How does a small protein hold on to a surface that is greasy in the middle and charged at the edges? The site here offered helices lined with leucine, alanine and aromatic side chains, bordered by arginines and acidic residues. A binder had to cover the nonpolar part while giving the polar groups around it either a partner or access to water.

The target was a Gcp-like domain-containing protein from the Parcubacteria group, possibly a single domain of it: MILCIDTTQKEKLEVRIYDSRREQSDMISVPFFCNESELLLKTIDDILKKNTLQKPQGIIVVKGATGRFSRIRLGVTITNALGFAWDVPVFGILQNEEIESAVHTISESAGFEAPVIPVYDKEPNVI

The starting design was a 73-residue minibinder: DEEEVEVSFFDPDAGDSLPASLRVPNPSTGAEIELTVSFDPDDERLVLRARGKDSEAIRELKSILYKTFGLPQ

In silico complex, binder last:
Amino acid sequence: MILCIDTTQKEKLEVRIYDSRREQSDMISVPFFCNESELLLKTIDDILKKNTLQKPQGIIVVKGATGRFSRIRLGVTITNALGFAWDVPVFGILQNEEIESAVHTISESAGFEAPVIPVYDKEPNVI
Amino acid sequence: DEEEVEVSFFDPDAGDSLPASLRVPNPSTGAEIELTVSFDPDDERLVLRARGKDSEAIRELKSILYKTFGLPQ
């Protein structure tokens, strides 16, 4: 089971589970509110529990999109921390990339090797 | 005692954020890393903290998170 994290959409936060056949088997979508940033950890915990998983086999994150850099940073930072802590591979995609290809690629990896690095459309003014 | 690493970034839109935590067991050692996300309203920053008893793991995680932002060690 591969976890997919998307913090980059304007009106929602989404966390998805993909199975070994590269099909989406679950999704939790949280409406965009004033507290979306801390909800990511809760949403990840919720989807893992809902699917009776102690951990994913890998994590895919949206590492680049137009818009708010802090949302990219949130998703990527949490993915790198969890990937390291669980010792599972992590992989970044751009907002419009085909996720099924990434699921296939990450399924061939055994553990955490390198962090995802965010991709910005402009140099951030503030970090 | 436990070690802790903290990273933070500017997020002016997170004004009402409540802290959240997730405990992440390491299957190989049985040690646990606790991840916490919180908001510092004075600086308008989201703060990620990682805490655990395995000091080498926490220091390596610090290196990984700094690499994520392109920061020097």
């Amino acid at each position: 089971m591969i976890l997919c994290i998307d913090t980059t959409q304007k009106e929602k936060l989404e966390v998805r589970i993909y199975d070994s056949r590269r099909e989406q088997s679950d999704m939790i979508s949280v409406p965009f509110f004033c507290n979306e940033s801390e909800l990511l950890l809760k949403t990840i915990d919720d989807i893992l529990k809902k699917n009776t998983l102690q951990k994913p086999q890998g994590i895919i994150v949206v590492k680049g999109a137009t818009g708010r850099f802090s949302r990219i940073r949130l998703g990527v930072t949490i993915t790198n921390a969890l990937g390291f802590a669980w010792d599972v591979p992590v992989f970044g995609i751009l907002q419009n990339e085909e996720i099924e290809s990434a699921v296939h690629t990450i399924s061939e990896s055994a553990g955490f090797e390198a962090p995802v690095i965010p991709v910005y459309d402009k140099e951030p003014n503030v970090i | 005692d436990e070690e802790e690493v903290e990273v933070s970034f500017f997020d002016p839109d997170a004004g009402d954020s409540l802290p959240a935590s997730l405990r992440v067991p390491n299957p190989s050692t049985g040690a646990e890393i606790e991840l916490t996300v919180s908001f510092d309203p004075d600086d308008e920053r989201l703060v990620l903290r990682a805490r655990g008893k395995d000091s080498e793991a926490i220091r390596e995680l610090k290196s990984i998170l700094y690499k994520t932002f392109g920061l020097p060690q």

All structures and binding effects here were model predictions, and experiments might show something different.

At the start, the binder's strands lay across target L41, L74, I78, L82 and W86, its helix rested against target A81, F84 and P115, and an acidic loop reached target R68 and R71. A script chose substitutions in the binder, and each variant was compared with the best design so far.

## P27N + V37K

The first variant, P27N + V37K, scored far below the starting design and was dropped. Binder P27, in a loop, had only grazed target K55 and W86, whereas asparagine hydrogen-bonded to the backbone of A85 and W86. On the third strand, binder V37 had rested on target L41, and lysine met target S37 instead. The binder's acidic loop also lost its salt bridge to target R71 and its packing on R68. Putting a charge in place of a hydrophobic contact was a plausible cause, though neither substitution was tested alone.

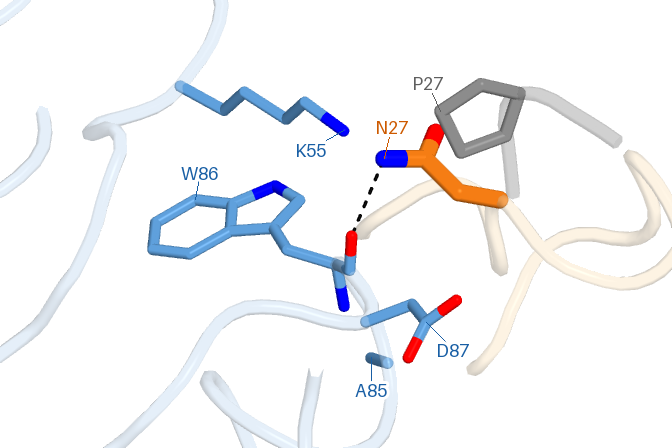
P27N near target K55, A85 and W86, with the old side chain gray, the new one orange and the target's residues blue. Each close-up shows one of several predicted models, with close polar atoms joined by dashes; the discussion ignores those that don't recur across predictions.

## L22R

L22R was predicted to be neutral, so leucine stayed. On the binder's second strand, it had lain against target L41 and D45. Arginine gave up L41, formed a salt bridge with D45 and leaned on target W86, while binder D11 lost its salt bridge to target R71. The gains and losses may simply have cancelled.

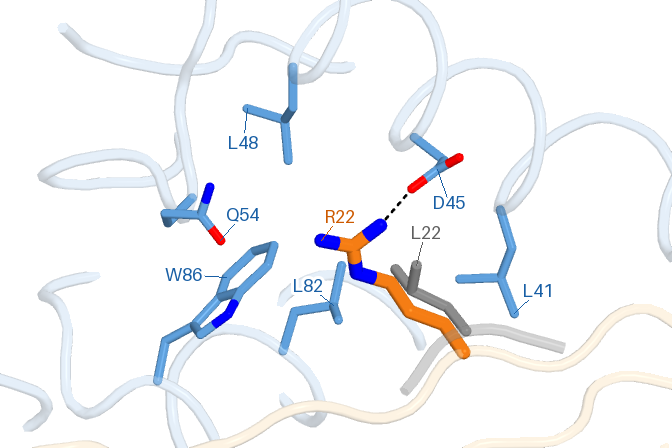
L22R among target L41, D45, L82 and W86.

## S21N

With S21N, the modelled interface was essentially unchanged, and the substitution was not kept. Serine and asparagine both only brushed target L41. Neighboring side chains on a strand point in opposite directions, so little would be expected from a position between the binder's contacting residues 20 and 22.

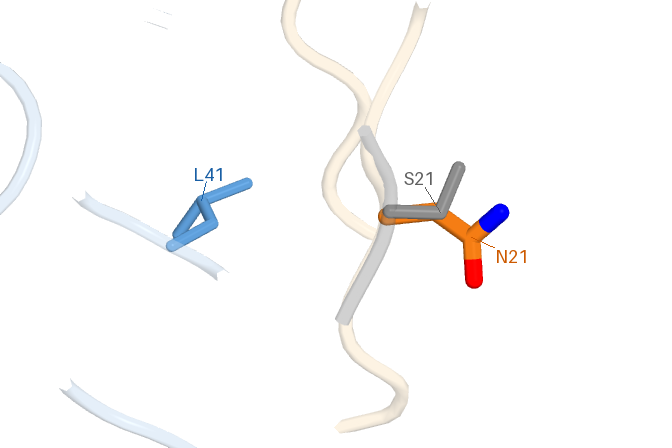
S21N beside target L41.

## P25R

P25R was predicted to improve binding, and it became the best design so far. At this position on the binder's second strand, proline and arginine alike made only glancing contact with target A85 and W86, so the contacts did not explain the gain. Proline restricts the backbone and lacks an amide hydrogen, and removing it may have let the strand settle differently.

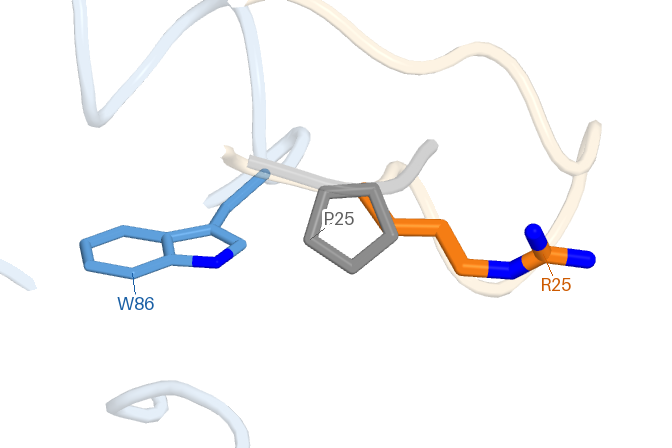
P25R next to target W86.

## F9D + L71F

For F9D + L71F, the predicted effect was negative, and P25R alone remained the best design so far. Binder F9, on the first strand, had covered target S70, R73 and L74. Aspartate formed a salt bridge with R73 but let go of L74, while binder loop position 71 had no lasting contact with either side chain. The hydrogen bond from binder T68 to target N80 also disappeared. The ion pair was probably poor compensation for the ring, although L71F could have contributed.

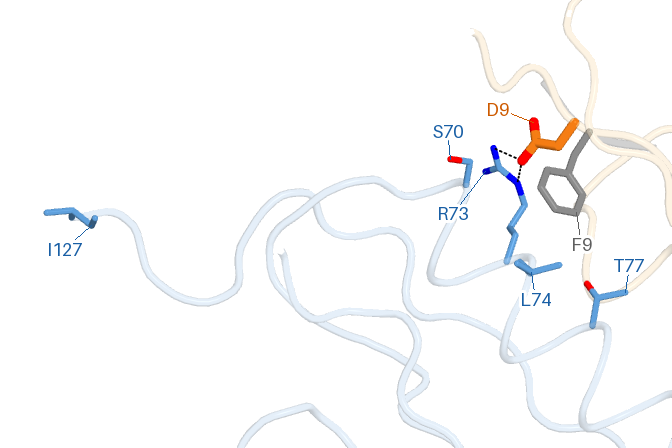
F9D facing target S70, R73 and L74.

## F9Y + A57Y

F9Y + A57Y was predicted to impair binding and was set aside. Tyrosine at binder position 9 hydrogen-bonded to the backbone of target S70 and L74, but no longer packed against L74. In the binder's helix, Y57 kept alanine's contact with target F84 and bonded to the backbone of A85, while binder I33 lost touch with F84. Both replacements of F9 had thus given up packing on L74, suggesting a preference for a nonpolar side chain, though each came with a second substitution.

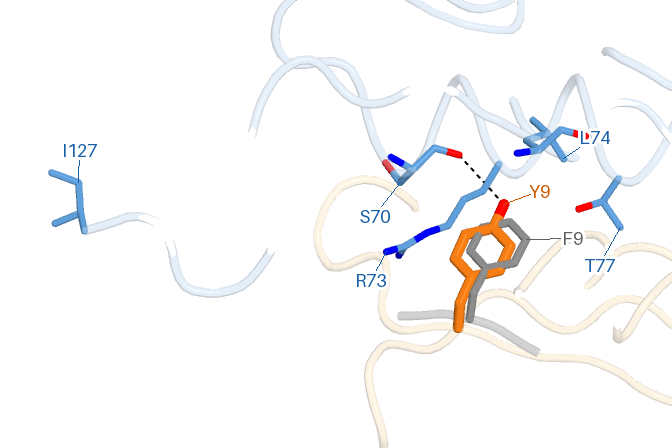
F9Y facing target S70, R73 and L74.

## L61F + I64L

The modelled interface deteriorated sharply with L61F + I64L, and neither was carried forward. Both positions lay in the binder's helix. F61 touched target A81 and F84, as leucine had, while L64 kept target F84 and P115 but traded F112 for N80. Farther away, binder F9 lost target L74, and binder S17 lost its hydrogen bond to target S37. Both substitutions were hydrophobic, so shape was the likelier problem, perhaps shifting the whole binder.

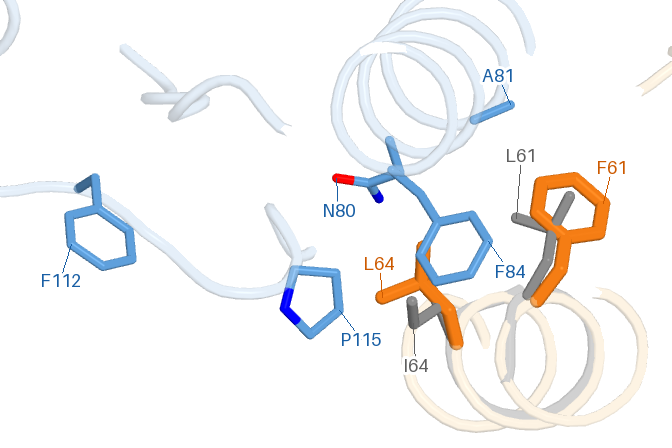
L61F + I64L against target N80, A81, F84, F112 and P115.

## I64V

I64V scored about level with the best design so far, and isoleucine was retained. Valine still reached target F112 and P115, although both it and binder A57 lost contact with F84. Valine shares isoleucine's branching next to the backbone, which may have preserved enough of the fit.

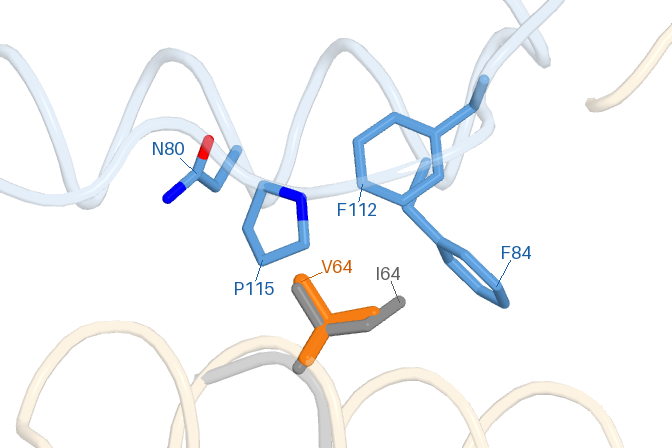
I64V near target F84, F112 and P115.

## R25E + E60M

R25E + E60M had no appreciable predicted effect and was not adopted. Glutamate at binder position 25 skimmed target A85 and W86 just as arginine had, and methionine at helix position 60 rested on target F84 just as glutamate had. Unless the two substitutions offset each other, positive charge was not the source of the earlier gain from P25R.

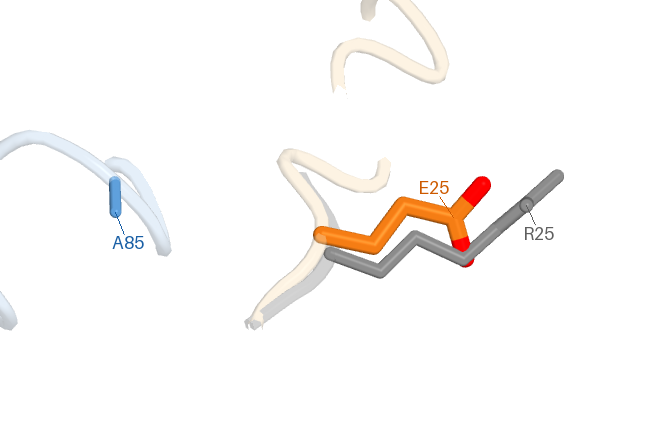
R25E beside target A85.

## L48I + E60Y

The pair L48I + E60Y was predicted to be neutral, leaving the best design so far in place. On the binder's fourth strand, I48 added target I78 to leucine's contact with T77. Binder Y60 lay on target F84, while binder I33 lost that contact. Glutamate, methionine and tyrosine had now all reached F84 from position 60, which appeared undemanding.

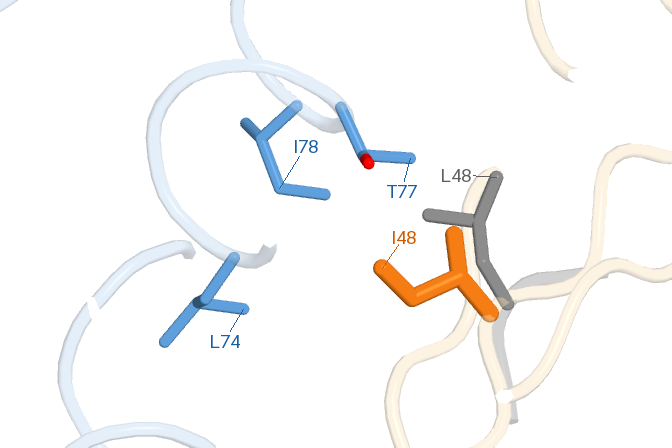
L48I near target L74, T77 and I78.

## S21T

S21T neither improved nor impaired predicted binding, and serine stayed. Threonine, too, scarcely reached target L41. The nearby loop changed partners, with binder D13 gaining a backbone hydrogen bond to target N35 and binder L18 losing its hold on target E38, to no net effect.

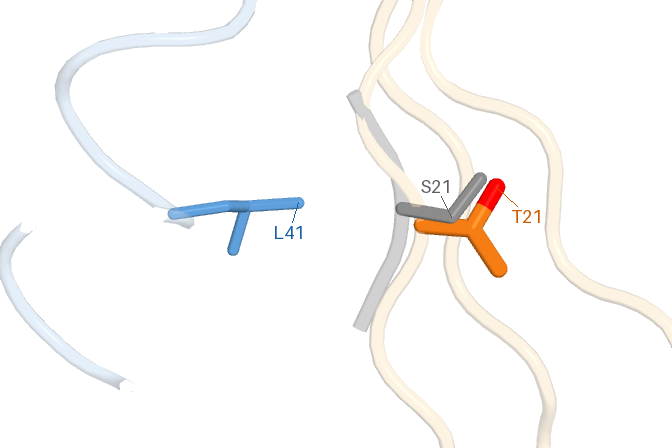
S21T beside target L41.

## K67Q

For K67Q, the predicted effect was negligible, and lysine was kept. Both side chains lay against target P115 from the binder's helix. That contact presumably relied on the methylene groups they share more than on lysine's charge.

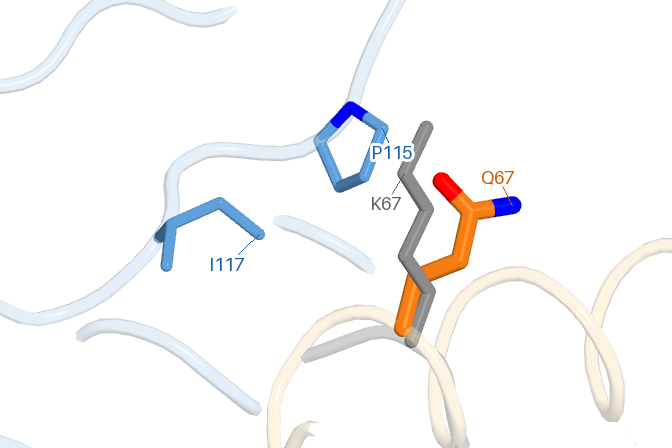
K67Q near target P115 and I117.

## S17T

S17T scored much the same as the best design so far and was not retained. In the binder's loop, serine had touched target N35 and hydrogen-bonded to S37, whereas threonine leaned on target E38. A hydrogen bond at an edge competes with water, which may be why this one was dispensable.

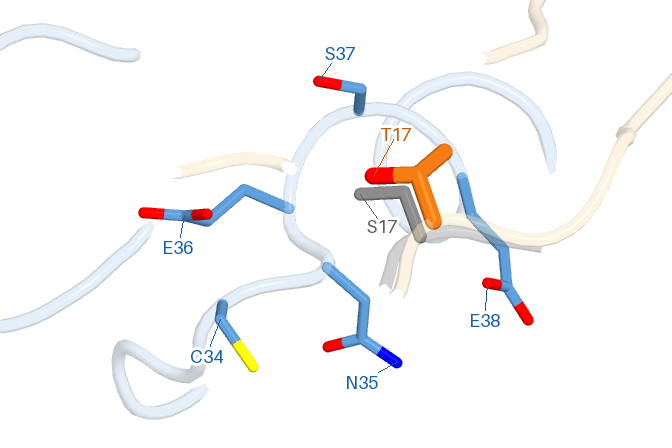
S17T alongside target N35, S37 and E38.

## A57G

A57G left the modelled interface about as good as before, and alanine remained. Without the methyl group, binder position 57 hardly reached target F84, and binder I33 lost F84 too. Meanwhile binder V24 gained target L82 and binder L48 gained I78, which may have made up for a small loss.

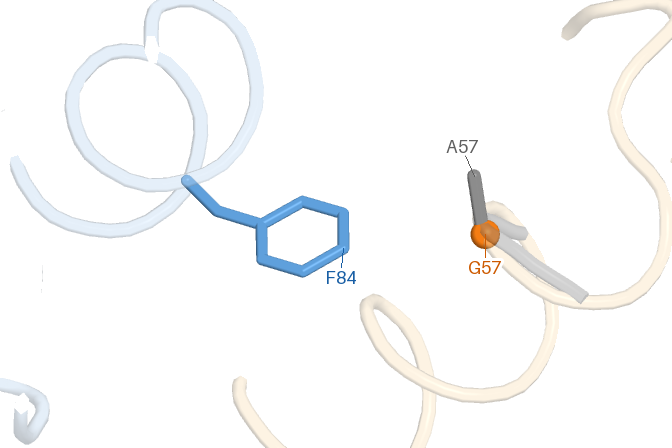
A57G next to target F84.

## I64F

I64F was predicted to be deleterious and was discarded. Phenylalanine touched the same target residues as isoleucine, namely F84, F112 and P115. One helical turn away, however, binder T68 lost its hydrogen bond to target N80. Since valine had been tolerated and leucine had appeared in a strongly unfavorable pair, this spot seemed to suit a compact, beta-branched side chain.

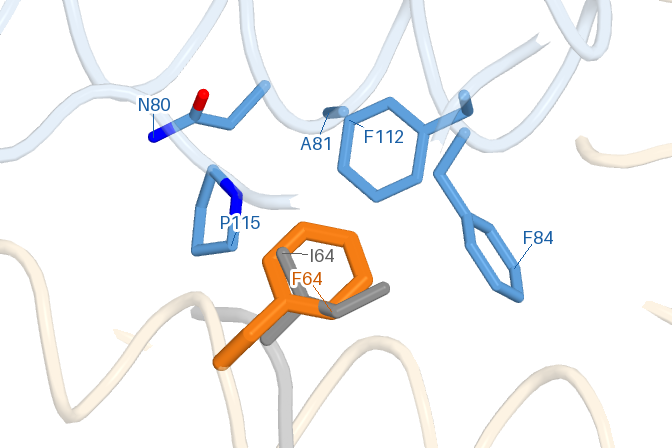
I64F among target N80, F84, F112 and P115.

## L46Y + A57D

L46Y + A57D scored below the best design so far, so both were dropped. Tyrosine on the binder's fourth strand met target S37, as leucine had, and aspartate took over alanine's contact with target F84. Binder L18 lost its packing on target E38, but neutral variants had lost that too. A carboxylate against an aromatic ring could have been costly, as could the extra bulk at position 46, and the contacts did not distinguish them.

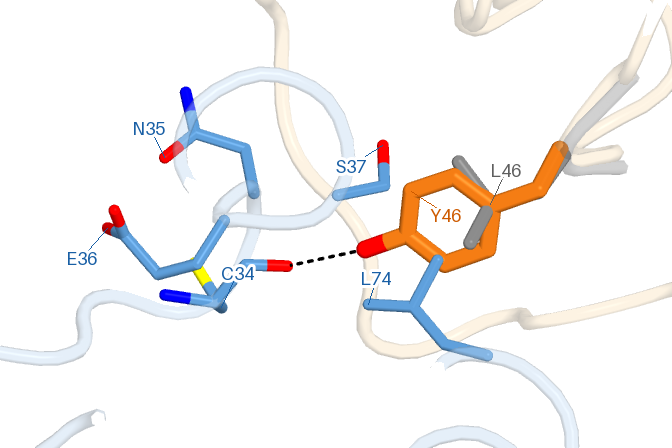
L46Y near target N35, S37 and L74.

## A20S + F69L

A20S + F69L was predicted to be beneficial and became the best design so far, carrying P25R with it. On the binder's second strand, A20 had packed against target E38 and L41, whereas serine hydrogen-bonded to the backbone of E38. In the helix, F69 had covered target R73 and T77. Leucine kept only R73, and neighboring binder T68 gained packing on target V76 and T77. The smaller side chain may have let the helix sit closer, but the credit could not be divided between that and the new hydrogen bond.

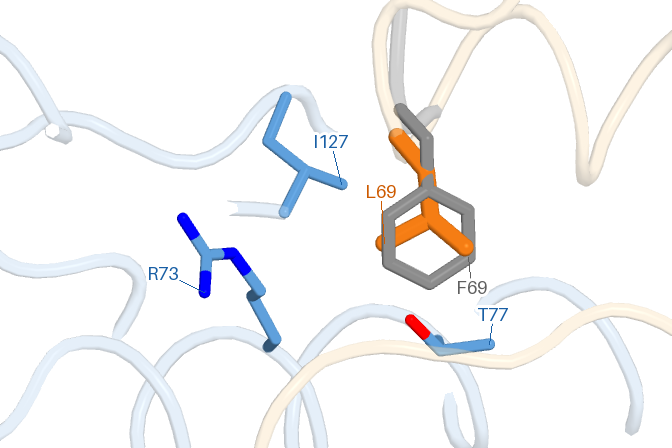
F69L near target R73, T77 and I127.

## A14N

A14N was predicted to be neutral and was not kept. Alanine and asparagine both hovered near target C34 and S37 from the binder's loop. Binder G15 gained a backbone hydrogen bond to C34, and binder S20 gained packing on target E38, without evident benefit.

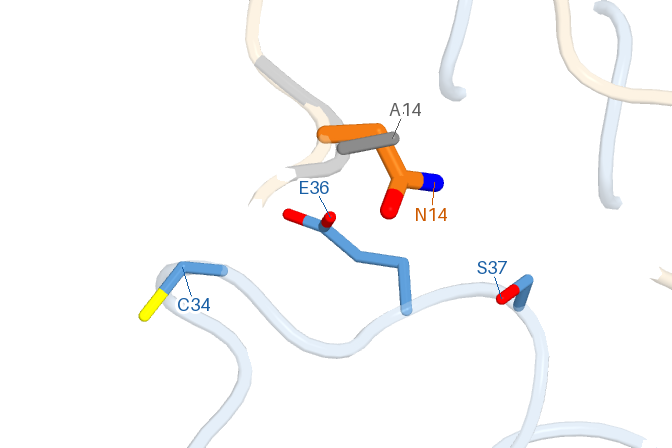
A14N near target C34, E36 and S37.

## What this target wanted

The best design overall carried A20S + P25R + F69L. It scored far above the start, and its interface was predicted with confidence.

Its sequence was: DEEEVEVSFFDPDAGDSLPSSLRVRNPSTGAEIELTVSFDPDDERLVLRARGKDSEAIRELKSILYKTLGLPQ

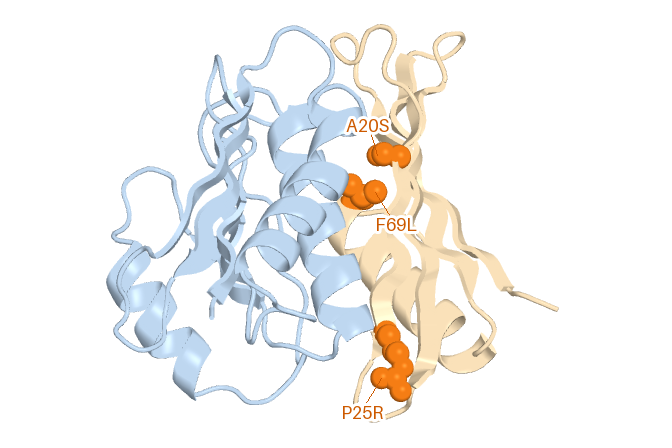
The final complex, with the target pale blue, the binder pale orange and the side chains that differ from the start as orange spheres.

The predictions favored a well-fitted nonpolar core. That meant binder F9 over target R73 and L74, V37 on target L41, L61 on target A81 and F84, and isoleucine or valine at binder position 64 against target F112 and P115. Evidence for the first three came only from paired substitutions. Binder V24, I33 and L35 covered the target stretch from A81 to W86, but were never varied.

Around that core, the favored design placed small polar side chains where they had partners, with binder S20 at the backbone of target E38, T68 at target N80 and D11 at target S70 and R71. Serine at binder position 20 was favored together with leucine at 69, and arginine was preferred to proline at 25. Binder positions 14, 17, 21, 22, 60 and 67 tolerated the substitutions tried.

The predictions argued against an aromatic ring at binder position 64 and, less certainly, against extra bulk at 46, 57 or 61, polar groups at 9, and charge at 37 or 57. New hydrogen bonds and salt bridges appeared in several neutral or unfavorable variants, so the modelled preference was to preserve the core packing and add polar contacts only where they left it intact.